# Mutations in a minibinder against flavodoxin

The target is flavodoxin from Bacillota.

Target sequence: MHGKMLIAYFSASPSRRTEQVAHRIADVIGADLYEIVPAVPYTQDDLNWNDEKSRTSTEMRDPNSRPALGGAPIDLAPYNVIFVGFPIWWYVAPHIINTFLESHDLTGKIIVPFVTSGGSSMGQTTVHLRPSAEGALMKEGRRFEMGETPMAINSWIAALGI

Starting binder, 75 residues: EEEEEEEELSEEELKYMYALRFEIALFIRDKLKSAENEEDRAKILAEAKEKFPEISDRIAEEIFDFMVHMYEENQ

Predicted starting complex, target first:
Amino acid sequence: MHGKMLIAYFSASPSRRTEQVAHRIADVIGADLYEIVPAVPYTQDDLNWNDEKSRTSTEMRDPNSRPALGGAPIDLAPYNVIFVGFPIWWYVAPHIINTFLESHDLTGKIIVPFVTSGGSSMGQTTVHLRPSAEGALMKEGRRFEMGETPMAINSWIAALGI
Amino acid sequence: EEEEEEEELSEEELKYMYALRFEIALFIRDKLKSAENEEDRAKILAEAKEKFPEISDRIAEEIFDFMVHMYEENQ
Repeated sequence: MHGKMLIAYFSASPSRRTEQVAHRIADVIGADLYEIVPAVPYTQDDLNWNDEKSRTSTEMRDPNSRPALGGAPIDLAPYNVIFVGFPIWWYVAPHIINTFLESHDLTGKIIVPFVTSGGSSMGQTTVHLRPSAEGALMKEGRRFEMGETPMAINSWIAALGI
Repeated sequence: EEEEEEEELSEEELKYMYALRFEIALFIRDKLKSAENEEDRAKILAEAKEKFPEISDRIAEEIFDFMVHMYEENQ
């Protein structure tokens, strides 16, 4: 039995990599889409990883930082499976994702992270996200390339057993 | 080729590892600015492992790979 599926994503870079992957997955599996939007948009200076005092570097150095959400509220009650997409910042998930997860009751839901990093792994994204999703079953998730085919996406979804 | 077993980390262990991953990533980033070839990069990884012995080799290698890709994406 399948409940509704949602793809919630945060995309910060000008290339919109995470947004593009999220739309491709949604098209393949018929999921609803939701953009996780910060209350204060990230500027190019904010995204400068070479500046350890930039907003993103400062946020990611502090394990307790929680950037505020700014987009339209969403009711997650209809969704049994929520895919959560984001870029990897400093080896973990951007803390806006922790804000999103912590703002909802996720009891009994399946959470499936996906990342659009240029690296080869998920980093420690799942490890540091799991405390923000108490009561949910968080899958290990997956890293996506930009050129993933519908067949590859379907194979991944089938392997999840959802 | 023993896989590092996934352990449930205490809250204090998670905070400690969180801080360390930022520090080793910062160390690698600063060194990558002057690396000219693969031999330089291999030396950076070896230095990172020595400086941060609390971090397993597998995690150090993953952070290194991530930082190399992030560096290349921003050139």

Every structure and outcome here is computational, so each design is judged by prediction and not by assay.

## Helix 2 and its flanking contacts

The first design adds E6L and Y18R to the starting binder and is predicted to bind more weakly. In helix 2, Y18 lies against target M60, P63, V92 and H128 and hydrogen-bonds to H95 and the M60 backbone. Arginine keeps P63 and H128 and bonds to the P63 backbone, but it gives up the rest and approaches target R66, where like charges may repel. Binder L6, in helix 1, only grazes the target.

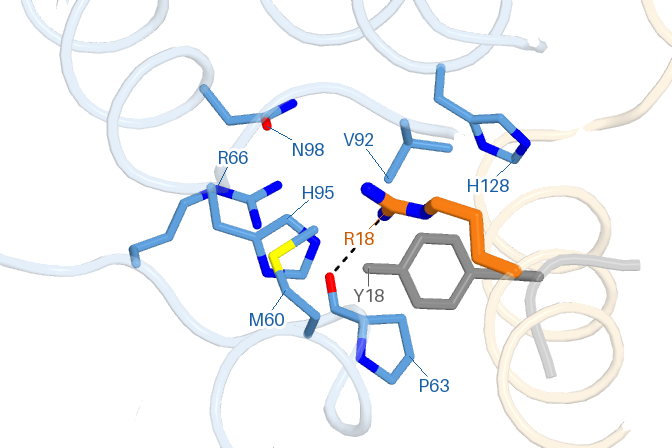
Y18R near target M60, P63, R66, V92, H95 and H128, with the old side chain gray, the new one orange and target residues blue. In every panel, a dashed line is a polar contact in that particular model; some don't hold up in repeat predictions, and the text doesn't count them.

L14I with L26E, also in helix 2, is computed to be unfavorable. Position 14 is marginal with either side chain. E26 keeps the leucine's contact with target W90 and forms a salt bridge to target R61, but binder E23 loses its own bridge to that arginine. The new charge thus seems to replace a pairing instead of adding one.

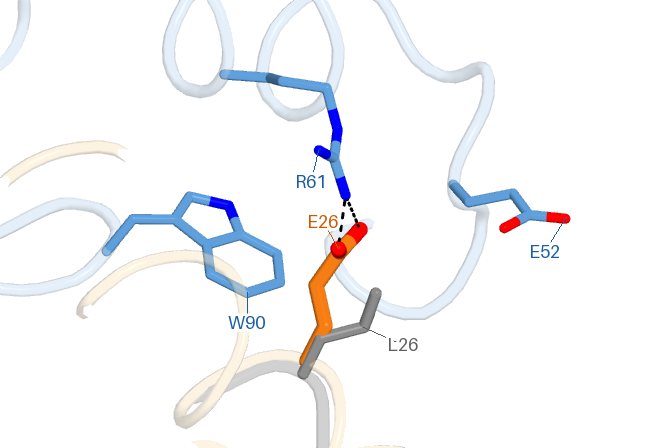
L26E with target E52, R61 and W90.

## The surface around target W49 and Y91

Combining R29K, I59L and F66L is predicted to weaken binding sharply, and the binder can no longer be placed reliably. In the starting design, R29 bonds to the backbone of target W49 and N50. From helix 4, I59 meets target Y91 and F66 covers I88 and Y91. Losing the aromatic ring could matter, but the three mutations cannot be separated.

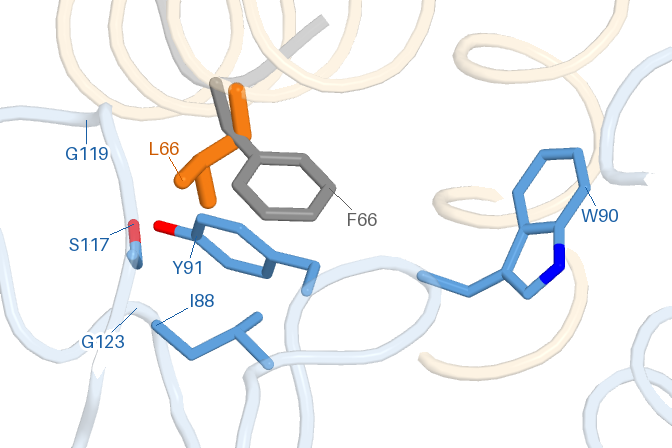
F66L with target I88, W90, Y91 and G119.

Y71H with E73R leaves predicted binding essentially unchanged. Histidine retains little of the tyrosine's contact with target W49. E73 only brushes target G118, and its replacement sits near the like charge of target R17. This end of helix 4 appears tolerant, and the starting design remains the current lead.

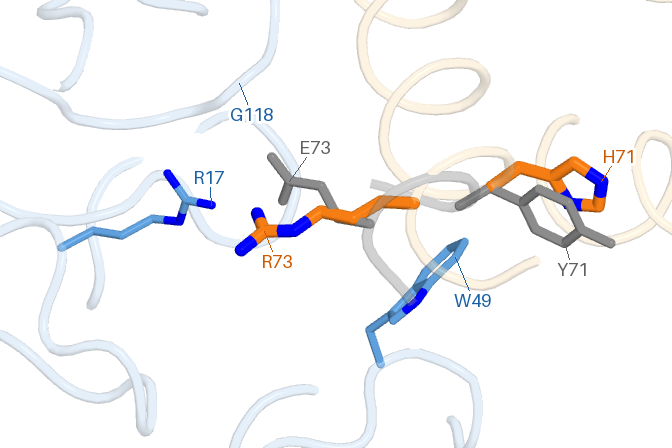
Y71H and E73R with target R17, W49 and G118.

A design carrying Y18L and F66Y is predicted to bind more tightly and becomes the current lead. L18 gives up the tyrosine's hydrogen bonds but keeps its contacts with target P63, V92 and H128, while binder K15 gains a hydrogen bond to target N64. Y66 still covers target I88 and Y91, extends to W90 and G118, and bonds to the backbone of I88 and W90. Its hydroxyl plausibly anchors a ring that previously made only nonpolar contacts, although either mutation could account for the gain.

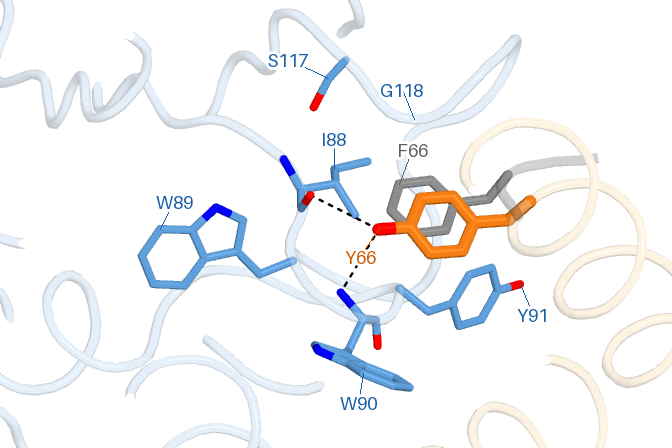
F66Y with target I88, W90, Y91 and G118.

## The target helix bearing H128 and P131

E11K together with Y71H is computed to be favorable, and both pass into the current lead. E11, early in helix 2, has no persistent partner, whereas lysine lies along target P131 and forms a salt bridge with E134. Binder L14 also settles against target H128. Since H71 again only skims target W49, the new charge pair is the likelier source of the gain.

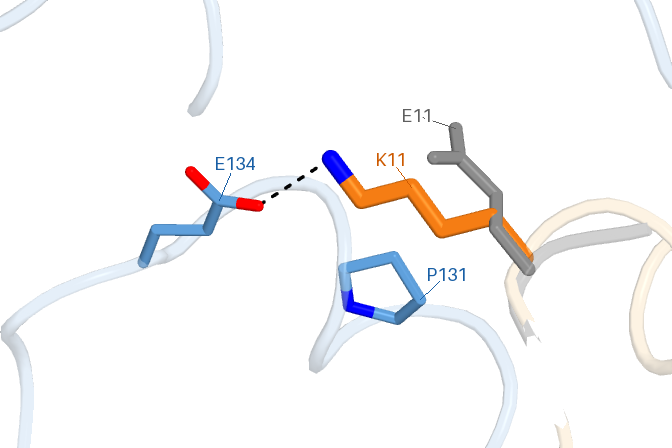
E11K with target P131 and E134.

With L14I, L18F and I63R, the binder is predicted to bind far more weakly. I14 shifts from target H128 to P131, and F18 leaves P63 while reaching Q124 and V127. In helix 4, R63 stays on target Y91 and adds a hydrogen bond to Q124. Binder R21 loses its bonds to the backbone of target M60 and W90. The bulkier side chains may displace helix 2, so that new contacts come at the expense of better-fitting ones.

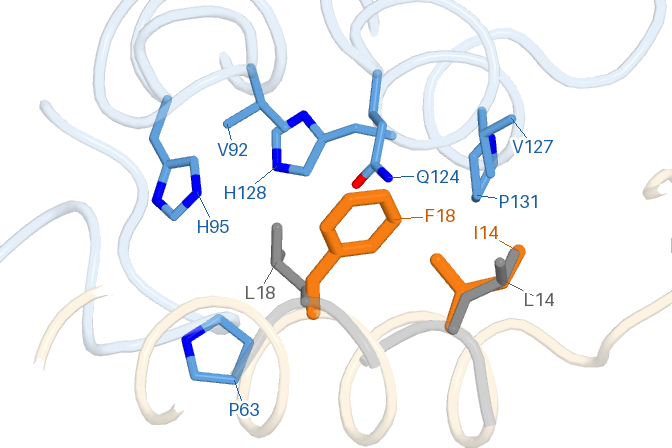
L18F and L14I with target P63, V92, Q124, V127, H128 and P131.

## Target R61 and the W90 and Y91 rings

The pair E23R and I63E is computed to be strongly unfavorable and yields no dependable model of the complex. In the current lead, E23 forms a salt bridge with target R61 and I63 rests against target Y91. The mutations would turn an attraction into a repulsion and put a carboxylate at a nonpolar contact, and either could be costly.

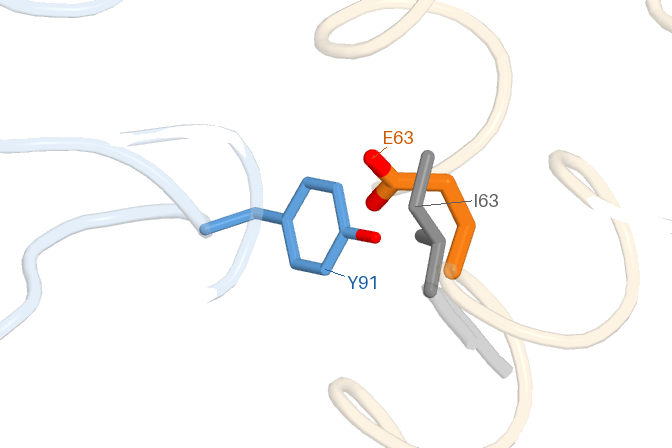
I63E beside target Y91, with the variant overlaid on the current lead's pose.

K11S, F22M and E23V together are predicted to weaken binding greatly, leaving the binder's position uncertain. Serine and valine cannot maintain the salt bridges to target E134 and R61. Methionine replaces a ring that touches target S57, M60, R61 and W90 with a flexible chain. Any of these losses may contribute.

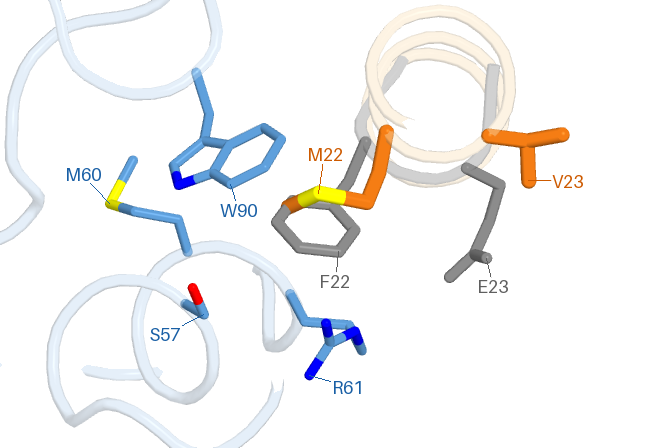
F22M and E23V with target S57, M60, R61 and W90.

The combination of A25Q, R29K and E62D is predicted to strengthen binding, making this design the current lead. Q25 keeps the alanine's contact with target W90 and adds a hydrogen bond to its backbone. K29 loses the arginine's bonds to target E52 and the W49 backbone, but keeps the N50 backbone bond and now touches W90. In helix 4, D62 bonds to target S121 as well as Y91. Binder R21 trades the backbone of target M60 and W90 for Q124 and H128.

These polar groups may fit better around the target's aromatic loop, though no single mutation can take the credit. The result also suggests that R29K alone does not explain the earlier loss with I59L and F66L.

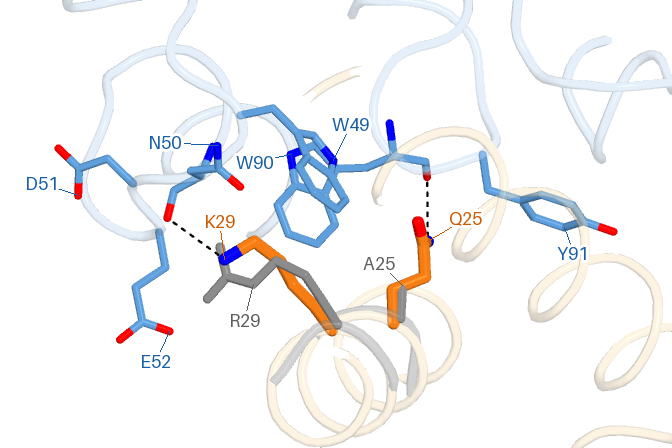
R29K and A25Q with target W49, N50, E52, W90 and Y91.

## The target loops carrying W49 and W90

Introducing E7R, K29Q and Y66M is computed to be highly unfavorable. The helix 1 salt bridge from E7 to target R130 disappears, and Q29 no longer touches target W90. M66 keeps target I88 and Y91 but loses G118 and W90, including the backbone hydrogen bond. Binder M67 and N74 also leave target W49, which suggests that helix 4 is less well seated.

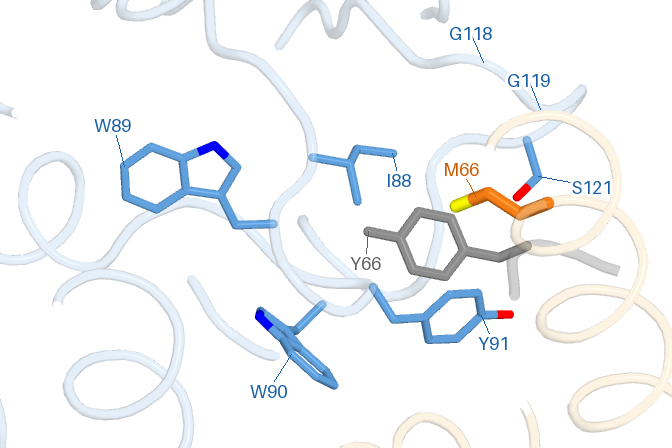
Y66M with target I88, W90, Y91 and G118.

A design with K29R and M70F is predicted to bind much more weakly. Arginine regains the salt bridge to target E52 and the bond to the W49 backbone, but loses W90. F70 contacts target W49 as methionine does, while binder N74 detaches from target W49 and N50. Two larger side chains may crowd this loop, and the added salt bridge does not appear to compensate.

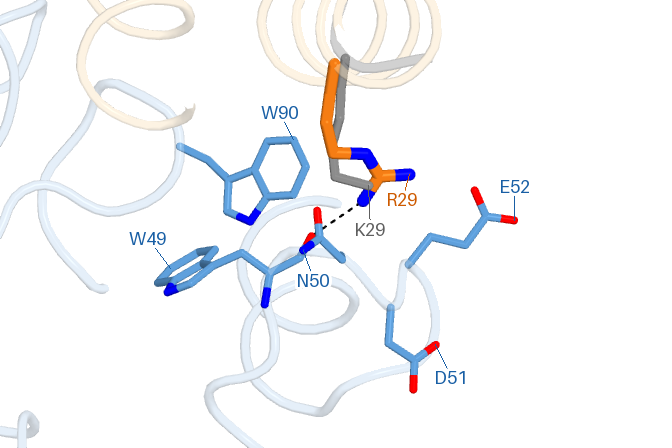
K29R with target W49, N50, E52 and W90.

F22Y with Y66F, which adds one hydroxyl and removes another, is predicted to weaken binding substantially. Y22 touches the same target residues as phenylalanine: M60, R61 and W90. F66 stays against target I88, W90 and Y91 but loses G118 and the bond to the W90 backbone. This is consistent with an anchoring role for the Y66 hydroxyl, although F22Y may share the cost.

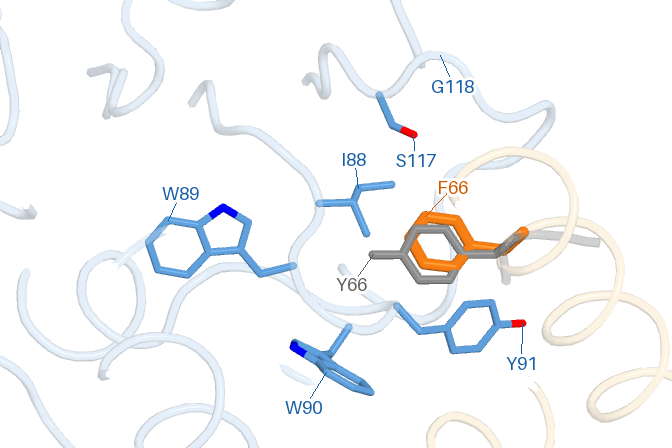
Y66F with target I88, W90, Y91 and G118.

## Contacts near target Q124 and R61

The set E6L, A19P and E23I is computed to be very unfavorable, with no well-defined binding mode. Binder E6 and A19 make only glancing contacts, near target Q124 and P63 respectively. However, proline is likely to distort helix 2, and isoleucine cannot pair with target R61.

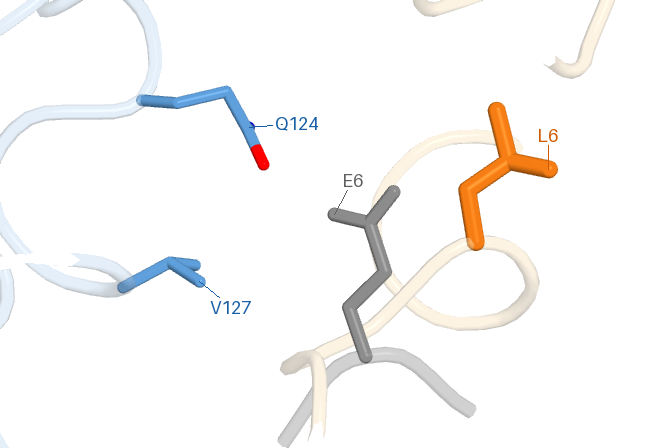
E6L near target Q124 and V127, with the variant overlaid on the current lead's pose.

Adding E3A, I59F and D62F gives a design predicted to bind far more weakly, and its placement is unresolved. E3 lies in a loop with no lasting target contact. I59 fits against target Y91 and Q124, and D62 bonds to target Y91 and S121. Two phenylalanines would remove those hydrogen bonds and may overfill the space beside Y91.

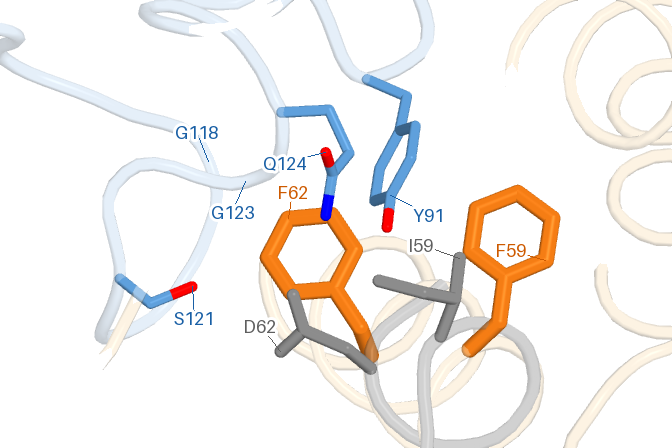
D62F and I59F with target Y91, S121 and Q124.

## Contacts near target M60 and N50

F22Y paired with N74I is computed to be unfavorable. Y22 again keeps the phenylalanine's partners and gains no hydrogen bond. I74, at the end of helix 4, still touches target W49, but the backbone-mediated bond to target N50 is gone, and binder K29 also loses N50. The cost is smaller than that of F22Y with Y66F, which suggests that the Y66 hydroxyl accounts for part of that larger loss.

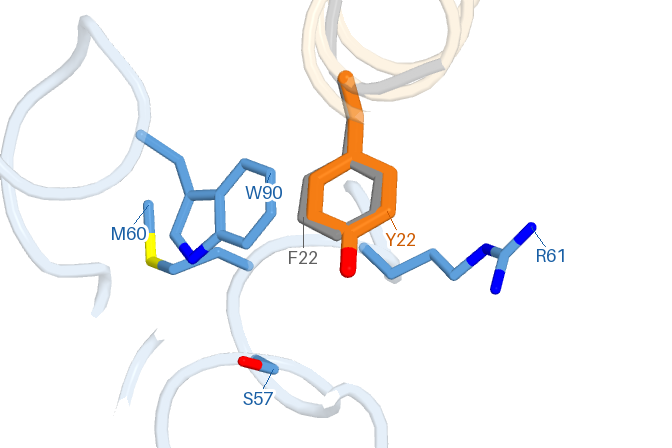
F22Y with target S57, M60, R61 and W90.

K15P, L18F and F22R are predicted to weaken binding severely, and no credible arrangement of the complex emerges. Proline would remove the K15 hydrogen bond to target N64 and could kink helix 2. F18 adds bulk between target P63, V92 and H128, while R22 would bring a positive charge next to target R61. Their separate effects are unknown.

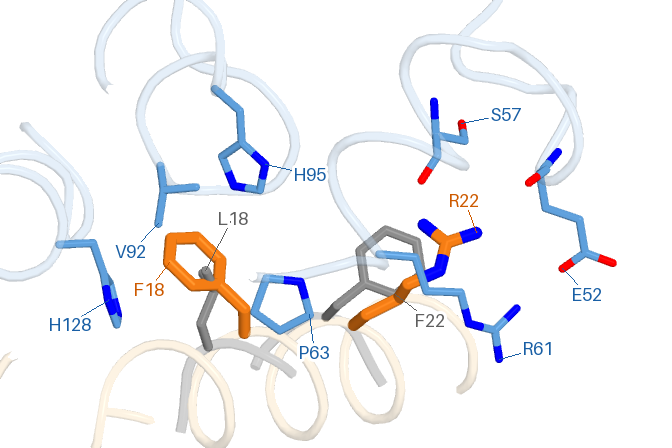
L18F and F22R with target R61, P63, V92 and H128, with the variant overlaid on the current lead's pose.

With L18R and M67L, the design is predicted to bind more weakly. R18 hydrogen-bonds to target H95 and the M60 backbone, as the original tyrosine does, but loses the leucine's contact with P63. L67 preserves the contact with target W49. Both designs containing R18 fall behind their leads, which suggests that this partly nonpolar site accommodates a long, charged side chain poorly.

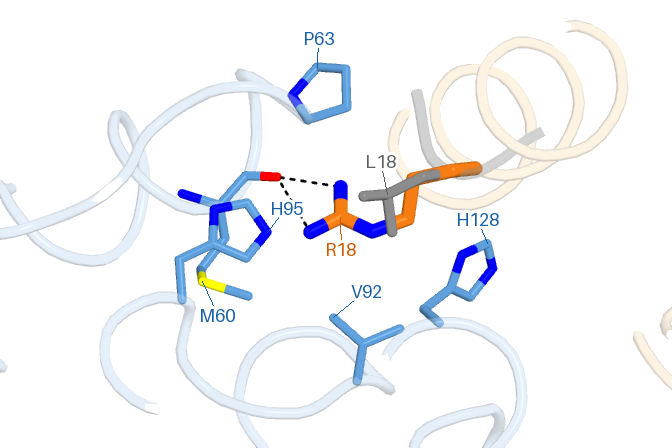
L18R with target M60, P63, V92, H95 and H128.

## What the target favors

The best design overall is the lead established by A25Q, R29K and E62D, which also carries Y18L, F66Y, E11K and Y71H. It is predicted to bind far more tightly than the starting binder, with a confidently modelled interface.

Final binder: EEEEEEEELSKEELKYMLALRFEIQLFIKDKLKSAENEEDRAKILAEAKEKFPEISDRIAEDIFDYMVHMHEENQ

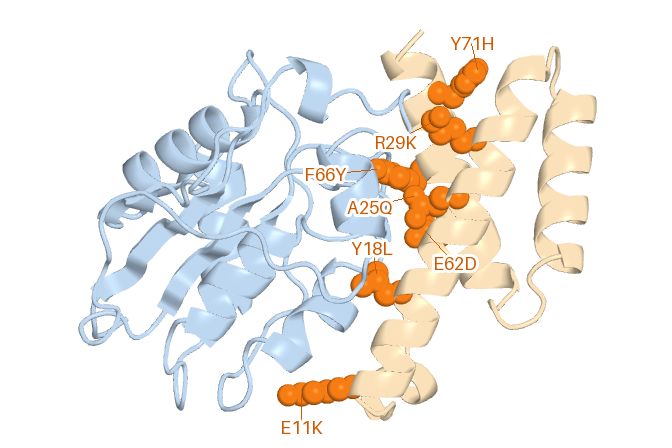
The final complex, with the target pale blue, the binder pale orange and side chains that differ from the start as orange spheres.

Binder helices 2 and 4 carry most of the interface. The predictions favor tyrosine at binder position 66, where one side chain both covers target I88, W90 and Y91 and bonds to the backbone. They favor a compact leucine at 18, phenylalanine at 22, and aliphatic side chains at 26, 59 and 63 against target W90 and Y91. Methionines at 67 and 70 cover target W49, while position 71 appears less important.

Around this core, the favored design pairs binder E7, K11 and E23 with target R130, E134 and R61, respectively. Binder K15, R21, Q25, K29, D62 and N74 supply hydrogen bonds.

Because mutations are always combined, these preferences are inferences. The predictions argue against proline within helix 2, extra bulk or charge at 18 and 63, large rings at 59, 62 and 70, removal of the E23 charge, and any replacement at 66 that gives up the tyrosine's backbone hydrogen bond.